# Fitting a minibinder to a helical site on a yeast Rho GTPase-activating protein

A tryptophan stands at one end of this site, its broad ring leading into a strip of mostly hydrophobic side chains on neighbouring helices. It belongs to our target, the putative Rho GTPase-activating protein C1565.02c from Schizosaccharomyces pombe.

Target sequence: GPEFEHDLERLCFIGGYDNDNDKVIVVVTKNLELFKKYDDINLIKEAYNHVHKLIQKDERYTAVFFAHDSTVFSYLGLSLKAYYGMDYYLHKNVKAVYVIHTDWMSKVAIRTLLSIASPKFTRKFRYLNSISDLNKYIPLSHLKLPPIVYEFDRNVEPA

Starting binder, 64 residues: DDDDIDDLFNFTSGNPKERVKAVIPVLEKLIKKAKKSGSSGSELKVKQLRALLSALEEFLKKLD

The two are predicted to dock like this:
Amino acid sequence: GPEFEHDLERLCFIGGYDNDNDKVIVVVTKNLELFKKYDDINLIKEAYNHVHKLIQKDERYTAVFFAHDSTVFSYLGLSLKAYYGMDYYLHKNVKAVYVIHTDWMSKVAIRTLLSIASPKFTRKFRYLNSISDLNKYIPLSHLKLPPIVYEFDRNVEPA
Amino acid sequence: DDDDIDDLFNFTSGNPKERVKAVIPVLEKLIKKAKKSGSSGSELKVKQLRALLSALEEFLKKLD
Repeated sequence: GPEFEHDLERLCFIGGYDNDNDKVIVVVTKNLELFKKYDDINLIKEAYNHVHKLIQKDERYTAVFFAHDSTVFSYLGLSLKAYYGMDYYLHKNVKAVYVIHTDWMSKVAIRTLLSIASPKFTRKFRYLNSISDLNKYIPLSHLKLPPIVYEFDRNVEPA
Repeated sequence: DDDDIDDLFNFTSGNPKERVKAVIPVLEKLIKKAKKSGSSGSELKVKQLRALLSALEEFLKKLD
């Protein structure tokens, strides 16, 4: 229904465009919690159906994940399903993946998962401690980000 | 240090089963290091690392 589609947009959306005018896909991992209220859904299938509407098979793109605290560990099984459910073109066409606010343990978990998949794919990942660090790669003026990500950034200590 | 994590996971080749097997000793090394530190939070780190190792070992069984 409409609420489910709104929650998918809160989870994953086009945040803007990079300096090459390629799409920037933003994922706010805290918003995975919005899906606890739904019964009998295949969230990974629905999420990728949503992403396929955002990114076409011939498009290069950048991904930005806003990860809060221990979100990866809260959804470790879901993360494995998401990785193995990723269509090849999404894997091939991503220019870089920025993961912001990753704690030490989440970084170990992500590196574990990526080491299984492909060493070449792991080279696309960058782990950032703040939104301002992202500005070095994607001008923040090109992005429309929800307020929650800025609120978290204001409270994060430097690395 | 977070930079040391990337060095530990610098695998160049192998099929997925071989890469899973190569990650296991890396996780065991991190567990040993966390146990030796004795710092605040080391018990949580060990618990989380062991959960990850268990998940990885379970995944390895599914590759057969």

That tryptophan is the target's Trp104, and the binder meets its strip with three helices and a loop. Each mutant is made from, and compared with, the baseline, the best design so far. All structures and outcomes here come from computation, not from experiment.

## Helix 3 and the middle of the site

Problem: Binder Leu52, in helix 3, rests on the target's Leu76, Val108 and Thr112. What does L52M do?

Solution: The mutant is predicted to bind better and becomes the baseline. Met52 keeps Leu76 and Val108, leaves Thr112, and reaches the target's Phe73, Met105 and Ala109. A longer, unbranched side chain probably fits more readily between the target's helices.

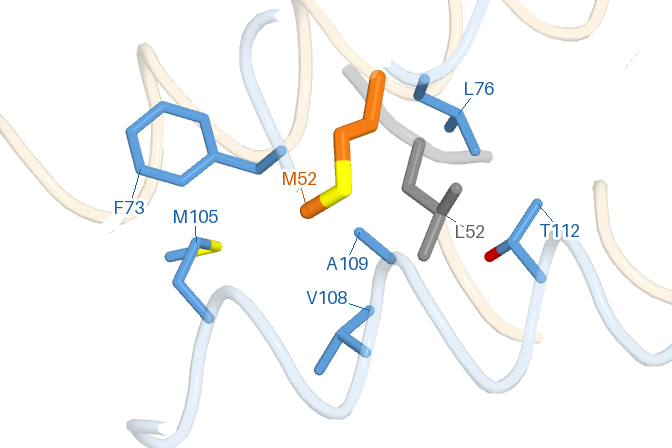
L52M, with the old side chain gray, the new one orange, and target Phe73, Leu76, Met105, Val108, Ala109 and Thr112 blue. Each close-up shows one of several predicted models, with close polar atoms joined by dashes; only those that persist from model to model count as bonds in the text.

Problem: Binder Asp2, in helix 1, forms a salt bridge with target Lys107, while Met52 holds the contacts just described. How does D2Q+M52L fare?

Solution: It is predicted to bind far worse. Gln2 only grazes Lys107, and Leu52 touches just target Leu76 and Thr112. Lost charge pairing and reduced packing may both contribute.

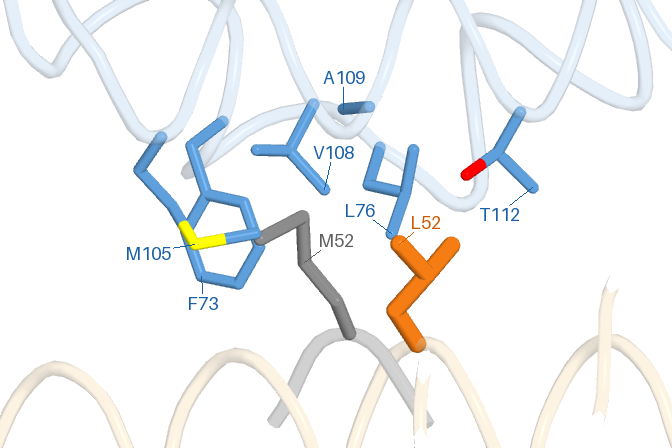
M52L among target Phe73, Leu76, Met105, Val108, Ala109 and Thr112.

Problem: Binder Glu57, in helix 3, has no lasting target contact. What if it changes along with Met52, in M52L+E57K?

Solution: Predicted binding is worse, so Met52 stays. Lys57 finds no stable partner, and Leu52 keeps most of methionine's neighbours but trades target Met105 for Thr112. Leucine misses Met105 in each of these models, which may matter, though the charge reversal could also cost something.

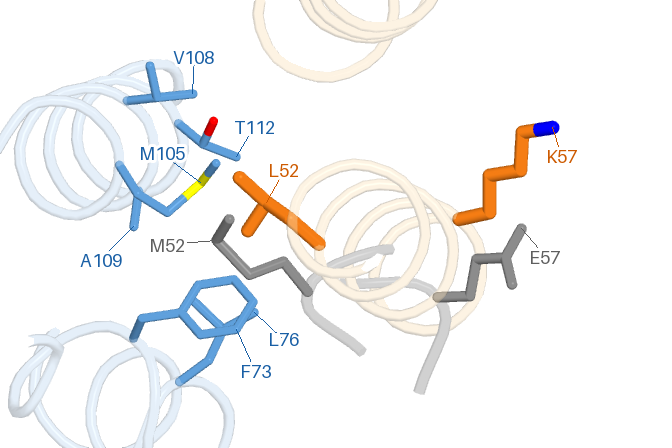
M52L+E57K, with target Phe73, Leu76, Met105, Val108, Ala109 and Thr112.

## The flank around target Trp104 and Arg111

Problem: Binder Asp6, in helix 1, makes a salt bridge with target Arg111. What follows from D6K?

Solution: Predicted binding is about the same, and the baseline stands. Lys6 hardly reaches Arg111, and binder Phe9 loses its backbone hydrogen bond to that residue. These polar links may be worth little because water competes for them.

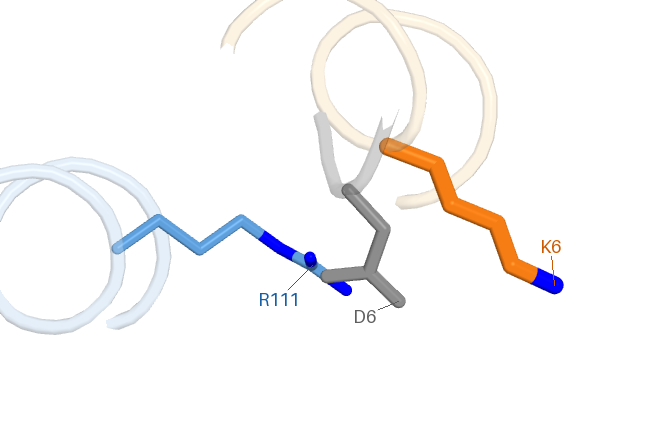
D6K beside target Arg111.

Problem: Binder Phe11, in the loop, brushes target Ser115, and Lys45, in helix 3, lies against target Trp104 and Met105. What about F11W+K45E?

Solution: The prediction hardly moves, and neither mutation is kept. Trp11 still only brushes Ser115, and Glu45 lies against the same pair. Position 45 probably touches them through its carbon chain, whatever charge sits at the tip.

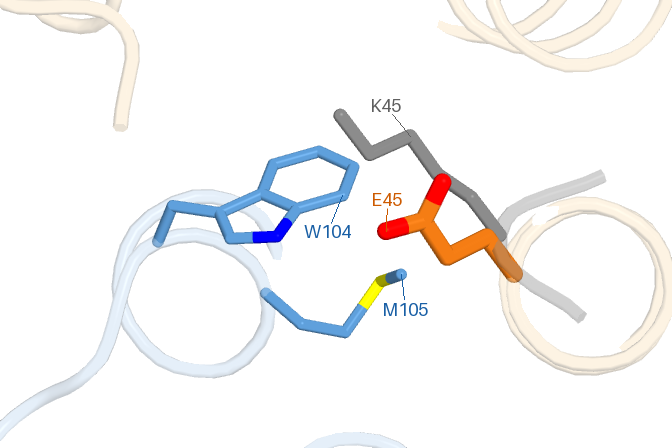
K45E with target Trp104 and Met105.

Problem: Binder Leu30, in helix 2, touches target Trp104 and Val108, while Leu49, in helix 3, touches Trp104 and Met105. What comes of L30M+L49R?

Solution: This mutant is predicted to bind far worse. It cannot be placed reliably on the target, so its contacts are unknown. A charged arginine in a hydrophobic cluster is a plausible cause, but neither mutation is tested alone.

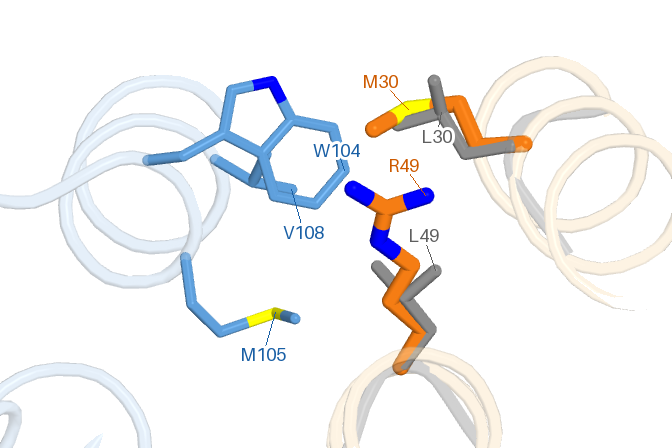
L30M+L49R laid onto the earlier design's pose, with target Trp104, Met105 and Val108.

## The binder's phenylalanines and other hydrophobic contacts

Problem: Binder Ile5, in helix 1, meets target Trp104 and Val108, and Phe59, in helix 3, meets target Leu80, Lys81, Tyr84 and Ile116. How does I5D+F59Y compare?

Solution: Far worse binding is predicted, with no trustworthy arrangement of the complex. Both mutations bring polar groups to largely nonpolar contacts. Burying aspartate's charge seems the costlier, though the pair cannot be separated.

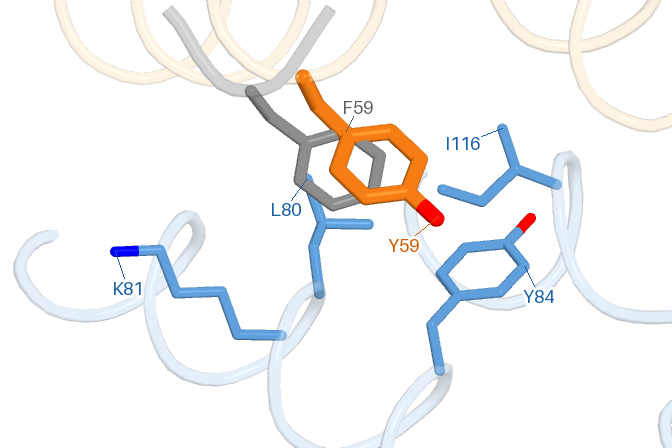
F59Y with target Leu80, Lys81, Tyr84 and Ile116.

Problem: Binder Phe9, in the loop, leans on target Arg111 and makes a backbone hydrogen bond to it. What does the added hydroxyl of F9Y do?

Solution: The mutant is predicted to bind worse. Tyr9 holds no consistent contact, the binder's Asp6 loses its bridge to Arg111, and distant contacts shift. Since D6K loses the same polar links without a clear penalty, disturbed packing is the likelier explanation.

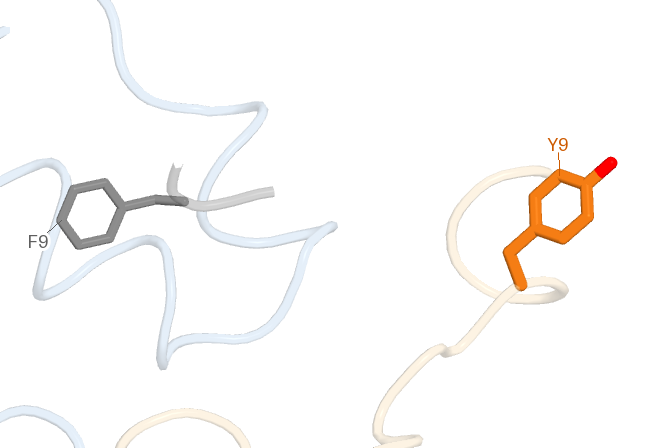
F9Y, with the old binder laid onto the new pose and no target residue near enough to draw.

Problem: Binder Phe11 skims target Ser115, and Val23, in helix 2, sits on target Thr112. Where does F11L+V23D lead?

Solution: To far worse predicted binding, and a complex too uncertain to read. Position 11 makes little contact and accepts tryptophan, so suspicion falls on the charge of Asp23, without proof.

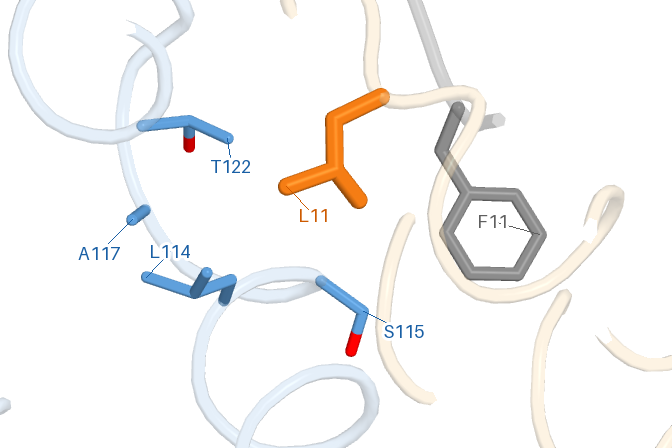
F11L with target Leu114, Ser115, Ala117 and Thr122.

Problem: Binder Phe9 lies along target Arg111, and Gln48, in helix 3, touches target Phe73 and Met105. What happens with F9L+Q48V?

Solution: It is predicted to bind far worse, and no dependable placement emerges. Losing the aromatic ring could be responsible, as could putting a short, beta-branched valine into a helix. The baseline still carries only L52M.

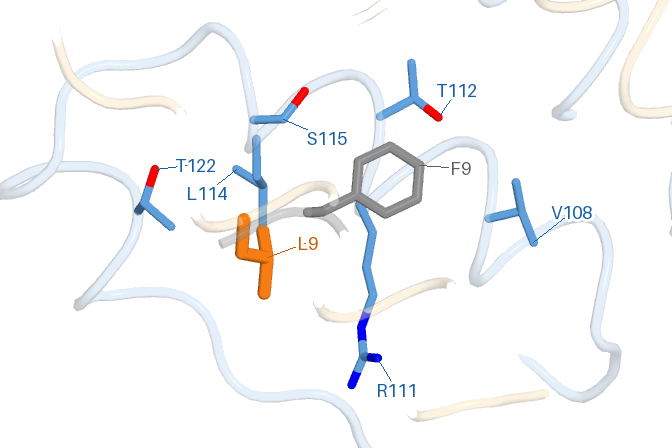
F9L with target Val108, Arg111, Thr112, Leu114, Ser115 and Thr122.

## The edges of the site

Problem: In helix 3, binder Ala51 has no regular partner, and Lys62 presses against target Lys81, a like charge. What is the effect of A51I+K62M?

Solution: Better binding is predicted, and both mutations join the baseline. Ile51 lightly touches target Phe73, while Met62 keeps the contact with Lys81 without the charge. Relief of repulsion is a reasonable inference, though Ile51 may share the credit.

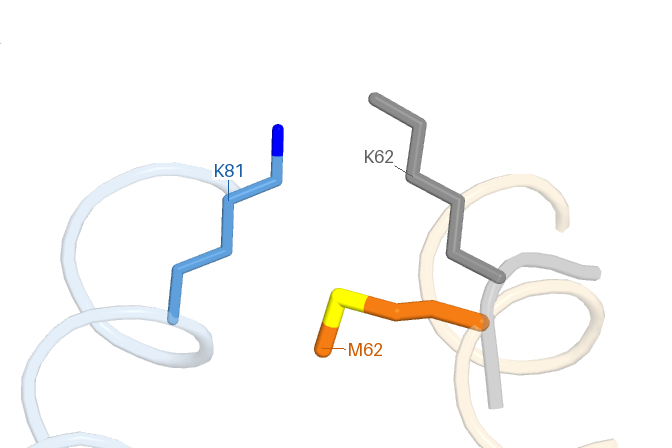
K62M beside target Lys81.

Problem: Binder Ile5 now touches target Trp104, Lys107 and Val108. How does its isomer do, in I5L?

Solution: Predicted binding is essentially level, so Ile5 remains. Leu5 touches the same residues, suggesting that either branching pattern covers this patch.

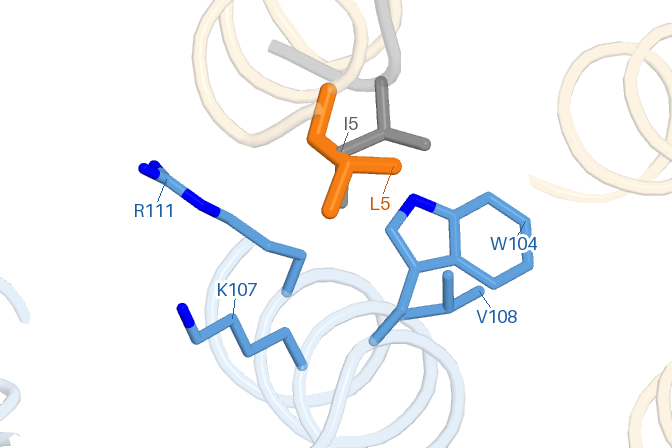
I5L with target Trp104, Lys107, Val108 and Arg111.

Problem: Binder Pro16, in helix 2, rests on target Tyr84, and Ala55, in helix 3, just reaches target Gly77. What does P16M+A55L bring?

Solution: The pair is predicted to bind better and is carried forward. Met16 spans target Tyr83, Tyr84 and Ile116, and Leu55 settles on target Ser74. The larger side chains probably bury more surface, although their separate shares are unknown.

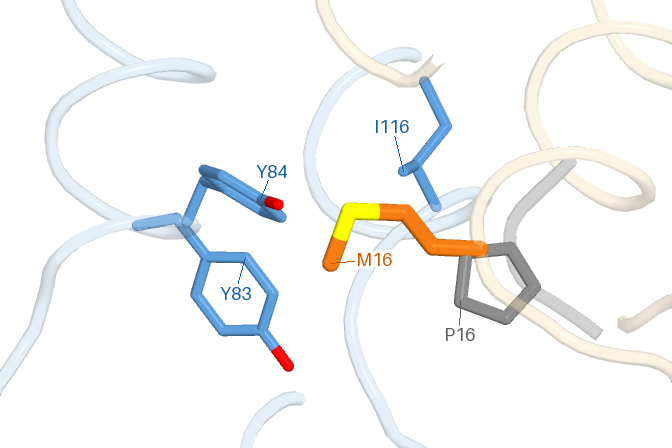
P16M with target Tyr83, Tyr84 and Ile116.

Problem: Binder Lys45 contacts target Trp104 and Met105, and Gln48 contacts target Phe73 and Met105. What should we expect of K45R+Q48N?

Solution: Little changes in predicted binding, and the baseline holds. Arg45 touches only Trp104, while Asn48 keeps both partners. Each mutation preserves the side chain's general chemistry, which may be why.

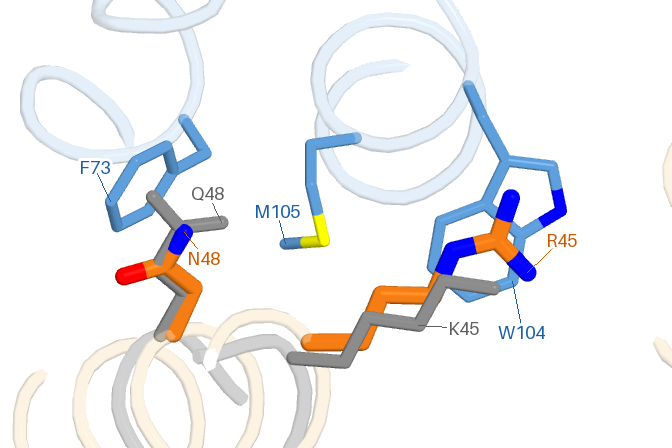
K45R+Q48N with target Phe73, Trp104 and Met105.

Problem: What does Q48N do alone, shortening the binder amide that lies on target Phe73 and Met105?

Solution: It is predicted to bind about as well and is not adopted. Asn48 reaches both residues, so glutamine's extra carbon appears dispensable.

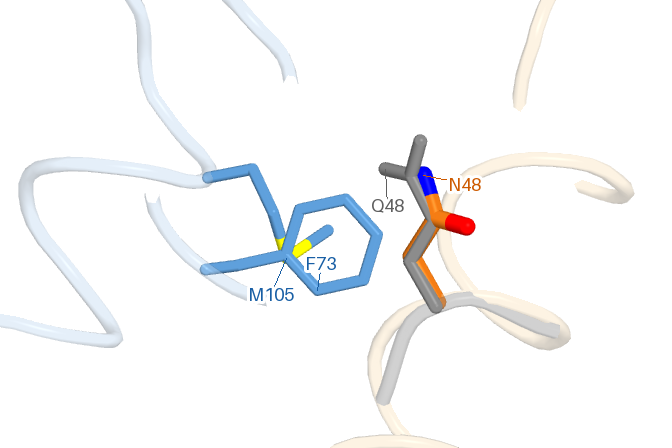
Q48N with target Phe73 and Met105.

## Along the target helix from Trp104 to Ile116

Problem: Binder Val23 now touches target Thr112 and Ile116, while Ser40, in a binder loop, has no persistent contact. How does V23T+S40K turn out?

Solution: The mutant is predicted to bind worse. Thr23 keeps Thr112 but exchanges Ile116 for target Ser115, and binder Arg19 also slips off Ile116. Lys40 gains no partner, so the hydroxyl at position 23 is the likelier cause, though it is not isolated.

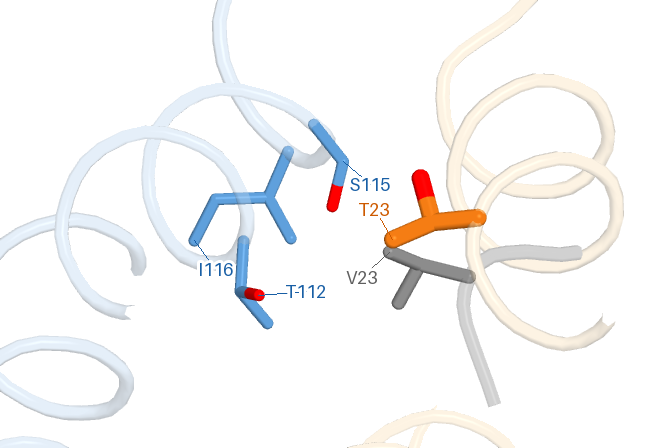
V23T with target Thr112, Ser115 and Ile116.

Problem: Binder Lys45 still lies across target Trp104 and Met105. What about K45R by itself?

Solution: The prediction is much the same, and Lys45 stays. Arg45 touches both residues here, consistent with a position that uses the stem of its side chain.

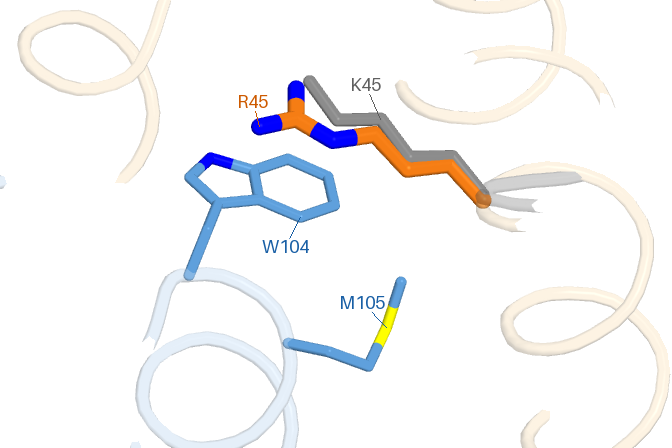
K45R with target Trp104 and Met105.

Problem: Binder Val20, in helix 2, sits against target Ile116. What is the result of V20T?

Solution: Predicted binding is about even, leaving the baseline in place. Thr20 retains the contact. Threonine has nearly valine's shape, and here its hydroxyl may be able to face water.

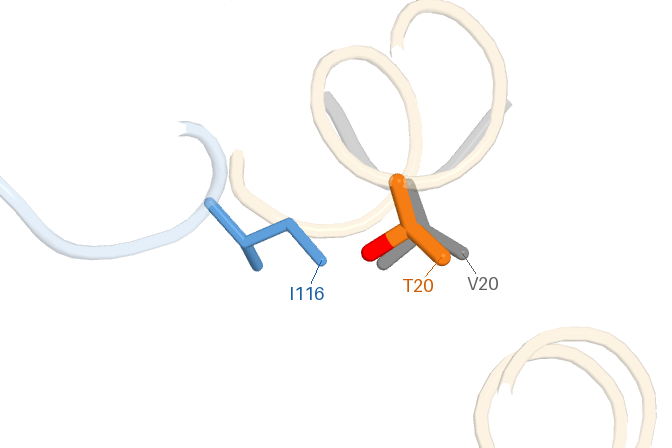
V20T beside target Ile116.

Problem: Binder Leu56, in helix 3, bridges target Leu76 and Thr112. How does L56V compare?

Solution: It is predicted to bind similarly, and Leu56 is retained. Val56 only skims target Leu76, Leu80 and Thr112, while binder Leu55 moves from target Ser74 to Gly77. The contacts do not explain why looser packing costs so little.

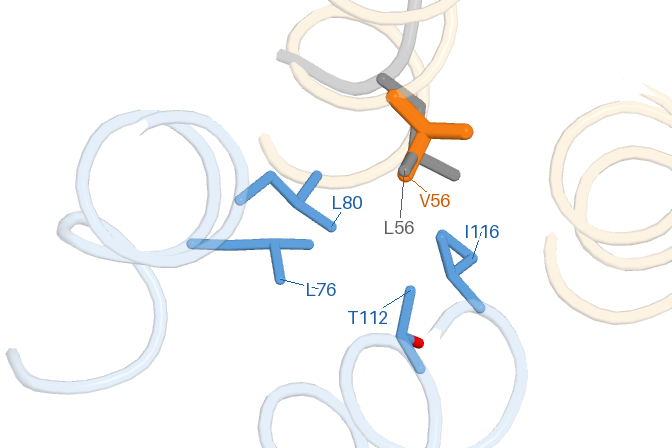
L56V with target Leu76, Leu80, Thr112 and Ile116.

## The whole interface

The best design carries P16M+A51I+L52M+A55L+K62M. It is predicted to bind far better than the start, with a confidently modelled interface.

Final sequence: DDDDIDDLFNFTSGNMKERVKAVIPVLEKLIKKAKKSGSSGSELKVKQLRIMLSLLEEFLKMLD

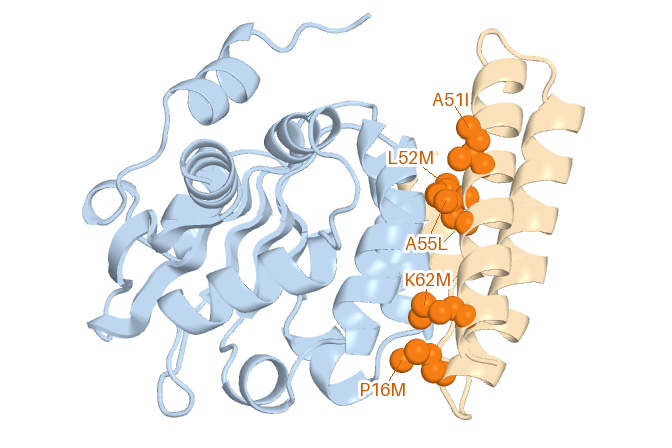
The final complex, with the target pale blue, the binder pale orange, and side chains that differ from the start as orange spheres.

What does this target want? The predictions favor broad hydrophobic cover, centred on a flexible methionine at binder position 52 that reaches target Phe73, Leu76, Met105, Val108 and Ala109. They favor extending that cover with larger nonpolar side chains, tested only in pairs: binder Met16 by the target's tyrosines together with Leu55, and an uncharged Met62 by target Lys81 together with Ile51.

They also favor keeping binder Phe9 against target Arg111 and, less certainly, nonpolar residues at binder positions 5, 23, 30, 49 and 59. Binder positions 6 and 45 tolerate either charge, 48 takes either amide, 20 accepts threonine and 56 accepts valine. The predictions argue against tyrosine at 9 and, on the evidence of double mutants, against charge at 5, 23 or 49 or even a hydroxyl at 23.